# Reading an Fv interface on FliT, one mutation at a time

## The starting design and how it sits

The target here is FliT, a flagellar protein from Pseudomonadota that is best known as an export chaperone. The binder is an antibody Fv. Both the structures and the verdicts on whether a change helped, hurt or left binding alone came from computation, not from the bench.

Target sequence: MSESSLLAELTLLETQLRDLSSAQSFEGLLSLLNAKHDFIHDLDVSIMNDDEKQAFISFSQTHYDVMLSIKAIREETLEELKGRSSAKKKVRQYKGVQNSAG

Starting heavy and light chains: VH: QVHLVQSGSELKKPGASVKVSCKASGYDIDFARFKWVRQAPGQGLEWMGWIDVLLGSPAYAQGFTGRFVFSLDTSVDTAFLEISSLKTEDTGIYYCATSKLTPNPDEGVYFYDLEVWGRGTLVTVSS VL: QSVLTQPPSASGTPGQSVNISCSGSSSIIGRGPVYWYQQLPGTAPKLLIYRNTKRPSGVPDRFSGSKSDTSASLAISGLRSEDEADYYCATADYDLNAMLFGGGTKLTVL

Structure prediction before any mutation:
């Protein structure tokens, strides 16, 4: 920790996100992101030194990937609900067509 | 243009409930957080808390942890504030505001959107 | 009582400059950026300054913000009658994950 407080905070937060993502700890990711929302929103690249900017770039890529993963899980859940209803219809319709053709 | 459209004024008696809506229009709310602020007559802005669309978790400021409930209906891009067991001191204007991180698809980094505020919903509680 | 302290009122004449202060602890103002909101009579608050000093598009440069470890200031130069409004400072409390508002300052343009 010979560097700025911001550099340390960004490095730690990115490590936490990576660890929780690797552990597939969805609940942990939600808890961390909720707690850090305002900190993340307040980040201001214009006042960062070069080391802080590099940490920010790495962090922001990790944060974006995690947010997309959470969104994908949410959309898979929604699609699964639609897909169960839709797949029931498709299986019935598809099997009917295959049975007729076959 | 982005708008938050809040439901109309409410006149209620003590003990009743009210549900204020805040609909986002022209705005993809996926990474948005809806914030709620109360302003009693002649008073300043009072922080109530927020609810996050993606994360679904509300947070309430001290003093708002009982009768106040934040919720979402993402099928209609709408946040709600419900106040039960209304008291006369609940009289005020209730504002919603939202901000979000908008992804930058070119670089895998996202930008902040600036806050957008609704015009407020007046809730009057009187005997 | 508000954790962020503002004077309840301020005044100036057209063309004058005025400063509105916002005081807090170093653990609050010293940690997070300060926001300023303008609330014209009968309207919703409008974001005037974010991240201590930055102006959203459409906010004239006669509005400026500054910050130290325990205080922030909104400066308004070239006062105009339409600047008559309530002004609020705000900052995030990262420990509580909450926004803190100052008590507000009523600006009168005489």
């Amino acid at each position: 920790m010979s560097e700025s407080s911001l550099l340390a905070e960004l490095t730690l937060l990115e490590t936490q996100l990576r660890d929780l993502s690797s552990a597939q700890s969805f609940e942990g990711l939600l808890s961390l992101l909720n707690a850090k929302h305002d900190f993340i929103h307040d980040l201001d690249v214009s006042i960062m030194n070069d080391d802080e900017k590099q940490a920010f770039i790495s962090f922001s890529q990790t944060h974006y990937d995690v947010m997309l993963s959470i969104k994908a899980i949410r959309e898979e859940t929604l699609e699964e609900l639609k897909g169960r209803s839709s797949a029931k219809k498709k299986v019935r319709q598809y099997k009917g067509v295959q049975n007729s053709a076959g | 243009q982005v708008h938050l459209v809040q439901s109309g004024s409410e006149l209620k008696k003590p003990g009743a409930s009210v549900k204020v809506s805040c609909k986002a229009s022209g705005y993809d709310i996926d990474f948005a957080r809806f914030k709620w602020v109360r302003q009693a007559p002649g008073q300043g802005l009072e922080w109530m808390g927020w609810i996050d669309v993606l994360l679904g978790s509300p947070a309430y400021a001290q003093g708002f942890t009982g009768r106040f409930v934040f919720s979402l209906d993402t099928s209609v891009d709408t946040a709600f504030l419900e106040i039960s067991s209304l008291k006369t001191e609940d009289t005020g204007i209730y504002y919603c505001a939202t901000s979000k991180l908008t992804p930058n698809p070119d670089e895998g980094v996202y930008f902040y959107d600036l806050e957008v505020w609704g015009r407020g919903t007046l809730v009057t509680v009187s005997s | 009582q508000s954790v962020l302290t503002q004077p309840p009122s301020a005044s100036g004449t057209p063309g004058q400059s005025v400063n509105i202060s916002c005081s807090g602890s170093s653990s609050i103002i010293g940690r997070g950026p300060v926001y300023w909101y303008q609330q014209l009579p009968g309207t919703a608050p409008k974001l005037l300054i974010y991240r201590n000093t930055k102006r959203p598009s459409g906010v004239p440069d006669r509005f400026s913000g500054s910050k130290s470890d325990t205080s922030a200031s909104l400066a308004i130069s070239g006062l105009r009658s339409e600047d008559e409004a309530d002004y609020y400072c705000a900052t995030a409390d990262y420990d509580l994950n909450a926004m803190l508002f100052g008590g507000g300052t009523k600006l009168t343009v005489l």

Residues are numbered straight along each chain, not by an antibody scheme.

In the starting model, the heavy chain covered a mostly helical surface. Its L54 and L55 sat among the target's L30, L33, M67 and I70, while D30 formed a salt bridge with the target's K71 and R74. Y110 and Y112 reached the target's H63, Y64, I40 and H41. The light chain covered a more acidic patch: Y35 and Y94 hydrogen-bonded to the target's D42, and K54 paired with its D44.

## CDR-L3, CDR-H3 and CDR-H2 around the helices

Round 1 was light-chain A92I, in CDR-L3. It seems that the A92I variant is predicted to bind the target less strongly than the parent, so the parent stayed. A92 had only grazed the target's D42, and I92 did no more. The pose shifted, and light-chain K54 lost its hydrogen bond to the target's S46. Probably a bulkier greasy side chain had little to offer beside an acidic residue.

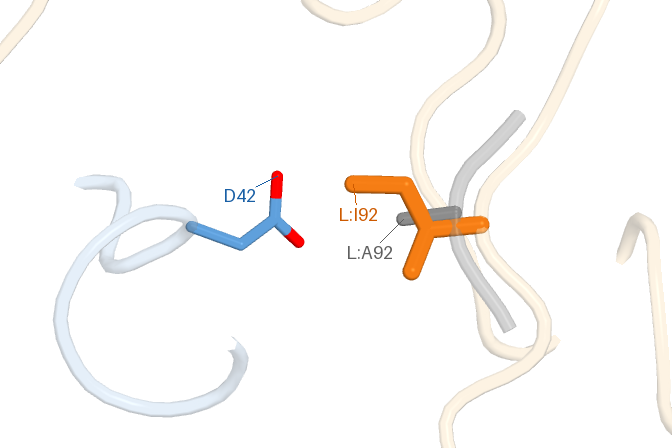
Light-chain A92I near the target's D42, with the old side chain in gray, the new one in orange and the target's residues in blue; the old binder is laid onto the new pose. In every panel, a dashed line is a polar contact in that particular model; only those that persist from model to model count as bonds in the text.

Round 2 was heavy-chain Y112V, in CDR-H3. By the model's reckoning, this variant was a much weaker binder than the parent, and it was dropped. Y112 had rested on the target's I40 and H41 and hydrogen-bonded to the backbone of I40. With V112, the model gave no pose worth trusting, so there are no new contacts to read. Valine is smaller, with neither a ring nor a hydroxyl, which plausibly cost both kinds of contact.

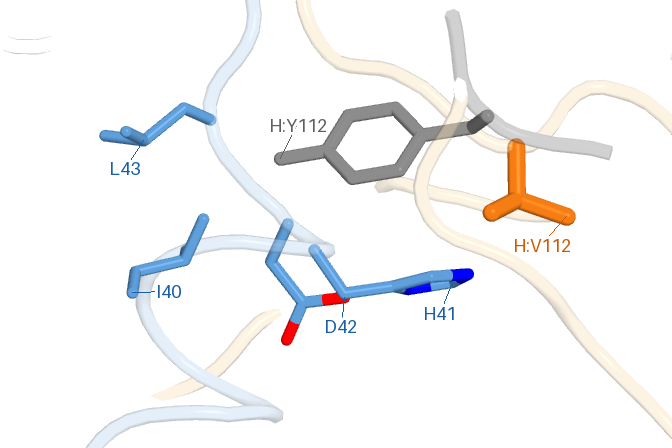
Heavy-chain Y112V beside the target's I40, H41, D42 and L43.

Round 3 was heavy-chain P58T, in CDR-H2. Engineered into the parent, the mutation was predicted to tighten binding to the target, and T58 was carried forward. P58 had made no lasting contact, and T58 only brushed the target's N99. The pose also shifted, but the listed contacts don't really explain the gain.

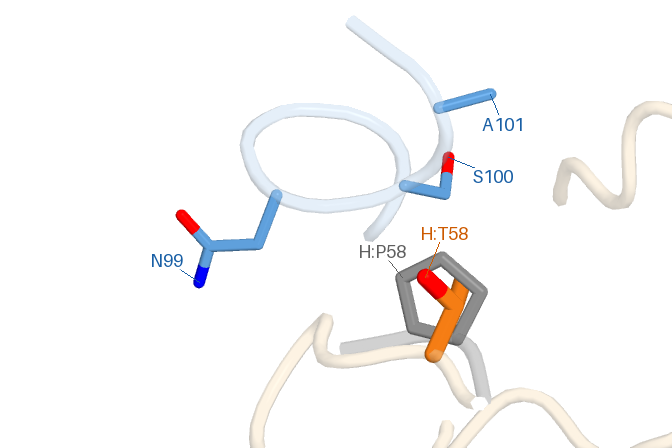
Heavy-chain P58T near the target's N99, S100 and A101, with the old binder laid onto the new pose.

## CDR-L3 over D38, and the middle of CDR-H3

Round 4 was light-chain Y94P, in CDR-L3. It seems that the Y94P variant is predicted to bind less strongly than the parent, which was kept. Y94 had lain against the target's D38, F39 and D42 and hydrogen-bonded to D42; P94 held on to none of that. Light-chain R51 also lost its bond to the backbone of H41. The likely reason is that proline has neither the aromatic ring nor the hydroxyl of tyrosine.

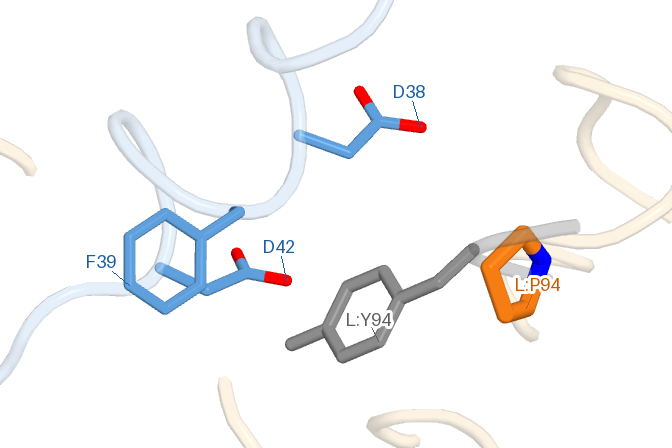
Light-chain Y94P beside the target's D38, F39 and D42.

Round 5 was light-chain N97D, also in CDR-L3. By the model's reckoning, this was a weaker binder than the parent, and it went no further. N97 had hydrogen-bonded to the backbone of the target's N34. D97 lost that bond and put a negative charge close to the target's D38, also negative. Repulsion between the two is the natural suspect, though the pose shifted as well.

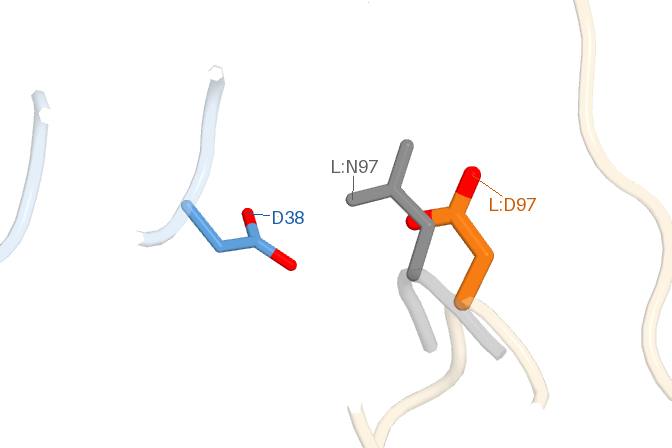
Light-chain N97D near the target's D38, with the old binder laid onto the new pose.

Round 6 was heavy-chain L101I, in CDR-H3. Engineered into the parent, the mutation was predicted to preserve binding, and the parent stayed as it was. L101 had sat against the target's H63 and Y64, whereas I101 only skimmed I40 and H63. Elsewhere, heavy-chain F31 let go of the target's L68, while Y110 settled against S60. Leucine and isoleucine are similar in size and greasiness, which may be why so little changed overall.

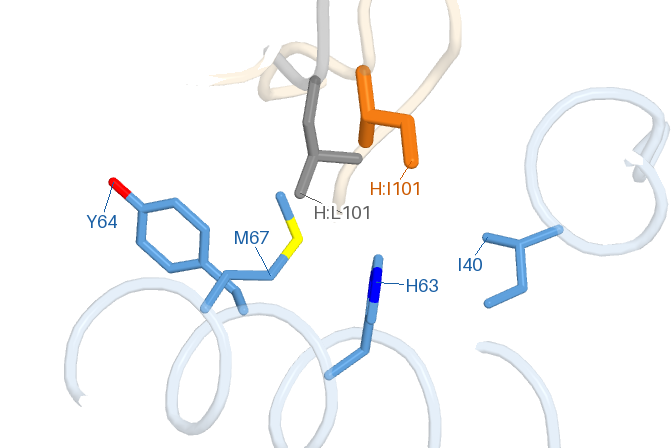
Heavy-chain L101I near the target's I40, H63, Y64 and M67.

Round 7 was light-chain Y94N, back in CDR-L3. It seems that the Y94N variant is predicted to bind less strongly than the parent, so Y94 remained. N94 still lay against the target's D38 but gave up F39, D42 and the hydrogen bond to D42. Asparagine is polar, but it is smaller than tyrosine and has no ring, so it probably could not cover the same ground.

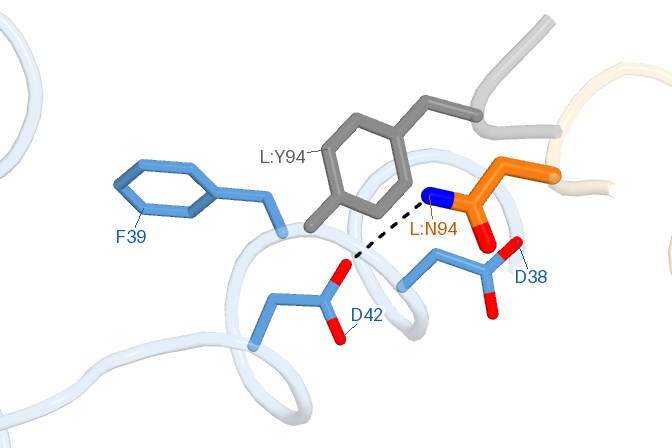
Light-chain Y94N beside the target's D38, F39 and D42.

## The greasy patch under CDR-H1 and CDR-H2

Round 8 was a pair, heavy-chain F31I/L55F, in CDR-H1 and CDR-H2. By the model's reckoning, the double variant was a much weaker binder than the parent, and it was discarded. F31 had nestled against the target's Y64, M67, L68 and K71, and L55 against L30, L33, N34 and I70. Neither replacement had a trustworthy pose. A changed fit in this greasy patch is a fair guess, but the round can't say which mutation did the harm.

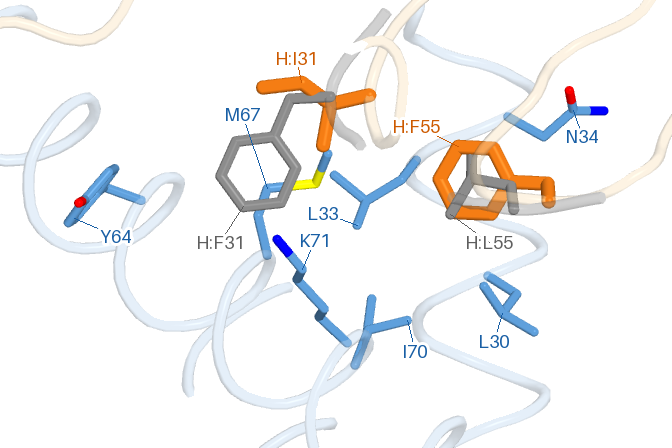
Heavy-chain L55F and F31I near the target's L30, L33, N34, Y64, M67, I70 and K71.

## CDR-L3 by D42, CDR-H3, and CDR-L1

Round 9 was light-chain A92N, in CDR-L3. Engineered into the parent, the mutation was predicted to tighten binding, and N92 was carried forward. A92 had only skimmed the target's D38 and D42. N92 lay against D38 and hydrogen-bonded to D42, and light-chain Y35 also came to rest on D42. A neutral, polar side chain probably suits this acidic spot.

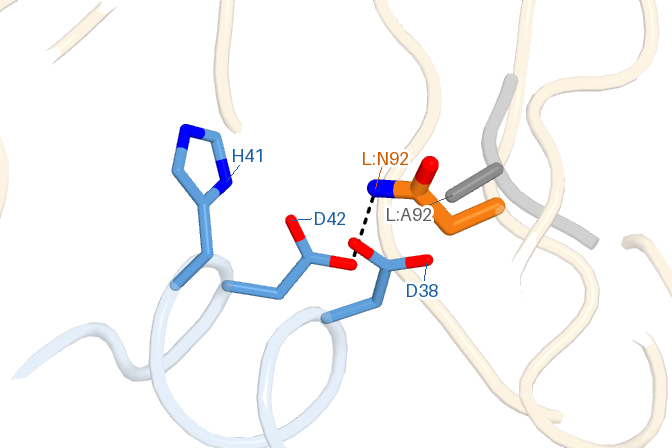
Light-chain A92N near the target's D38, H41 and D42.

Round 10 was another pair, heavy-chain P103Y/D113S, both in CDR-H3. It seems that the double variant is predicted to bind more strongly than the parent, and both mutations were carried forward. The contacts don't explain why. P103 had brushed the target's Y64, and Y103 made no steady contact. D113 had touched nothing, and S113 just reached H41. Nearby, heavy-chain E107 settled against V45, but R33 and Y112 lost hydrogen bonds to H37. Credit can't be split between the two.

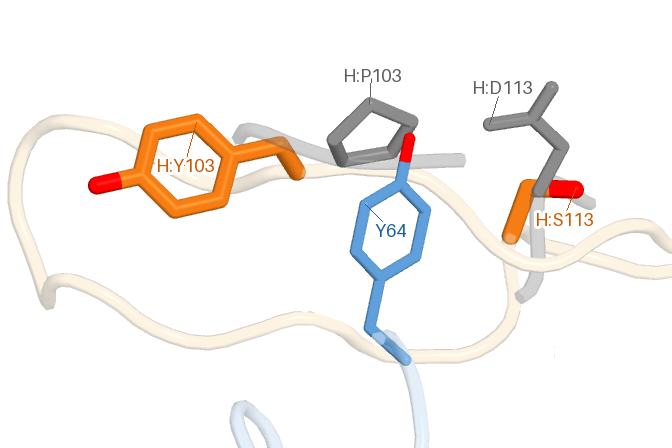
Heavy-chain P103Y and D113S, with the target's Y64 drawn.

Round 11 was light-chain P33G, in CDR-L1. By the model's reckoning, this was as good a binder as the parent, which was left unchanged. P33 had rested on the target's D42, and G33 only grazed it. Heavy-chain R33 gained a hydrogen bond to H37, while L55 lost I70. The proline's contact seems to have been worth little.

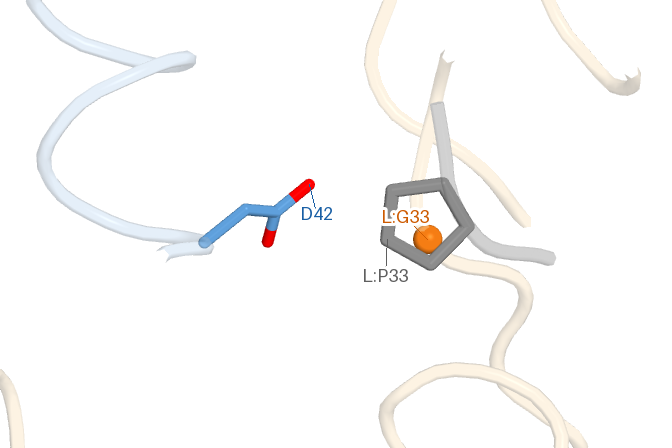
Light-chain P33G near the target's D42.

## CDR-H3 by H41, and the ground around N34

Round 12 paired heavy-chain S99F, in CDR-H3, with light-chain N92G, in CDR-L3. Engineered into the parent together, they were predicted to preserve binding, and neither was kept. F99 lay against the target's H37 and H41, where S99 had only skimmed H41. G92 lost N92's contacts with D38 and D42. The new aromatic contact may have offset that loss, but the pair can't prove it.

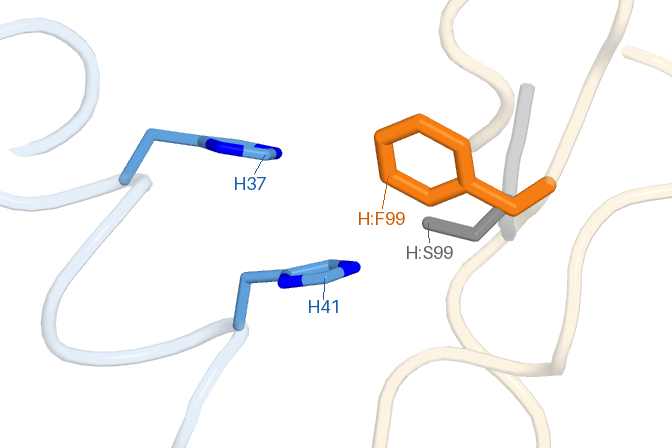
Heavy-chain S99F near the target's H37 and H41.

Round 13 was heavy-chain S57I, in CDR-H2. It seems that the S57I variant is predicted to bind about as strongly as the parent, so S57 stayed. S57 had hydrogen-bonded to the target's N34; I57 packed against the same residue instead. One kind of contact apparently stood in for the other.

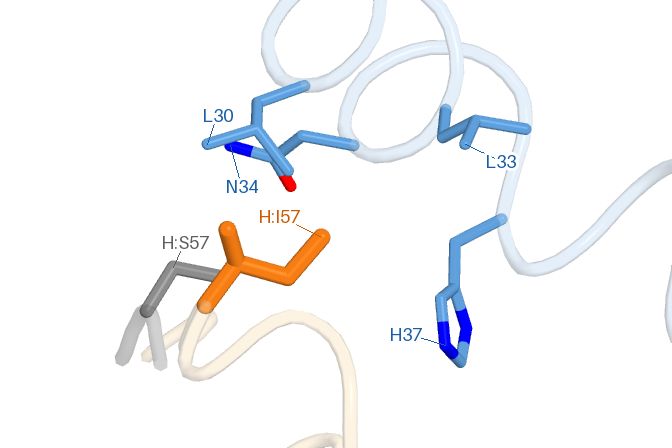
Heavy-chain S57I near the target's L30, L33, N34 and H37.

Round 14 was light-chain N97Y, in CDR-L3. By the model's reckoning, it was as good a binder as the parent, and it was not carried forward. Y97 gave up the hydrogen bond to N34's backbone but lay against the target's A35. Tyrosine is uncharged, so it brought no repulsion towards D38.

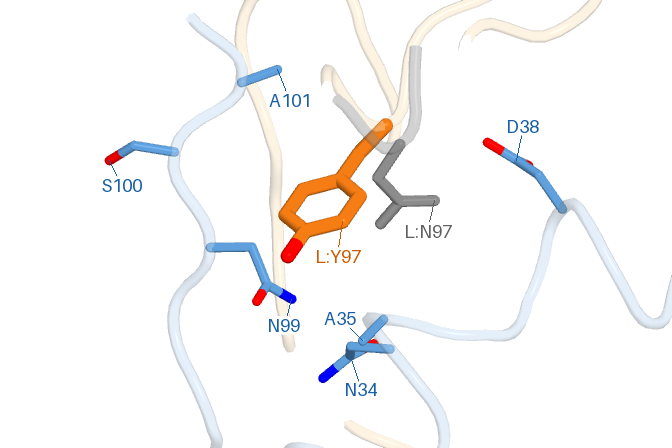
Light-chain N97Y near the target's N34, A35, D38, N99, S100 and A101.

Round 15 was light-chain A98R, next door in CDR-L3. Engineered into the parent, the mutation was predicted to preserve binding, and A98 stayed. Both A98 and R98 only grazed the target's D38. Arginine's positive charge could in principle suit an aspartate, but the model showed no salt bridge.

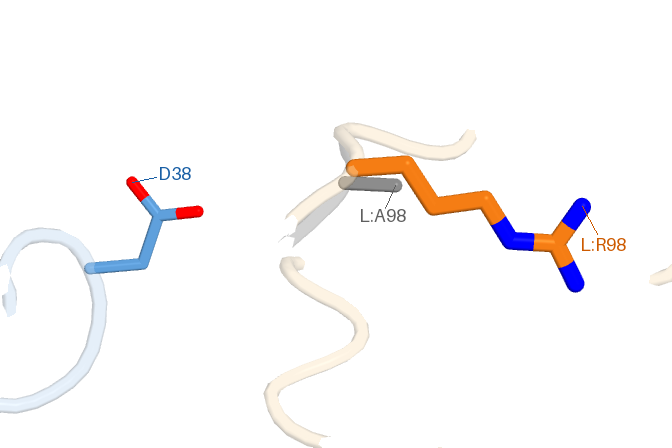
Light-chain A98R near the target's D38.

## The final design and what FliT wants

The best design was therefore the parent left by round 10, carrying heavy-chain P58T, P103Y and D113S and light-chain A92N. It was predicted to bind far more strongly than the start.

Final heavy and light chains: VH: QVHLVQSGSELKKPGASVKVSCKASGYDIDFARFKWVRQAPGQGLEWMGWIDVLLGSTAYAQGFTGRFVFSLDTSVDTAFLEISSLKTEDTGIYYCATSKLTYNPDEGVYFYSLEVWGRGTLVTVSS VL: QSVLTQPPSASGTPGQSVNISCSGSSSIIGRGPVYWYQQLPGTAPKLLIYRNTKRPSGVPDRFSGSKSDTSASLAISGLRSEDEADYYCATNDYDLNAMLFGGGTKLTVL

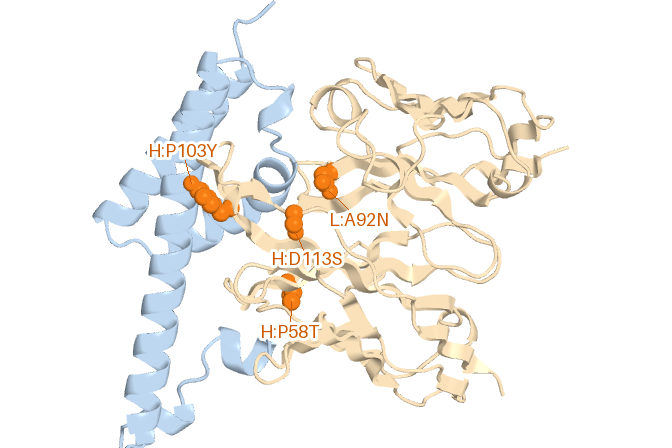
The whole final complex, with the target in pale blue, the binder in pale orange and the side chains that differ from the start shown as orange spheres.

The predictions favor a tyrosine at heavy-chain 112, against the target's I40 and H41; valine there was costly. They also favor a tyrosine at light-chain 94, over D38, F39 and D42, since proline and asparagine both fell short. Heavy-chain F31, L54 and L55 fill the greasy patch around L30, L33, M67 and I70. Changing F31 and L55 together looked very damaging, though which one matters more is open.

Around the target's D38 and D42, avoid adding negative charge: aspartate at light-chain 97 was predicted to hurt, while asparagine and tyrosine were predicted to do equally well. At light-chain 92, asparagine looked better than alanine, and isoleucine looked worse. Glycine held level there, but only alongside S99F. Light-chain K54 and heavy-chain D30 make sensible charge pairs with the target's D44 and K71, though neither was tested by mutation.

Heavy-chain 57 and 101 and light-chain 33 and 98 tolerated the single changes tried, so they look like places with some freedom. The gains from P58T and from P103Y/D113S are best treated as predictions still lacking a clear contact-level reason.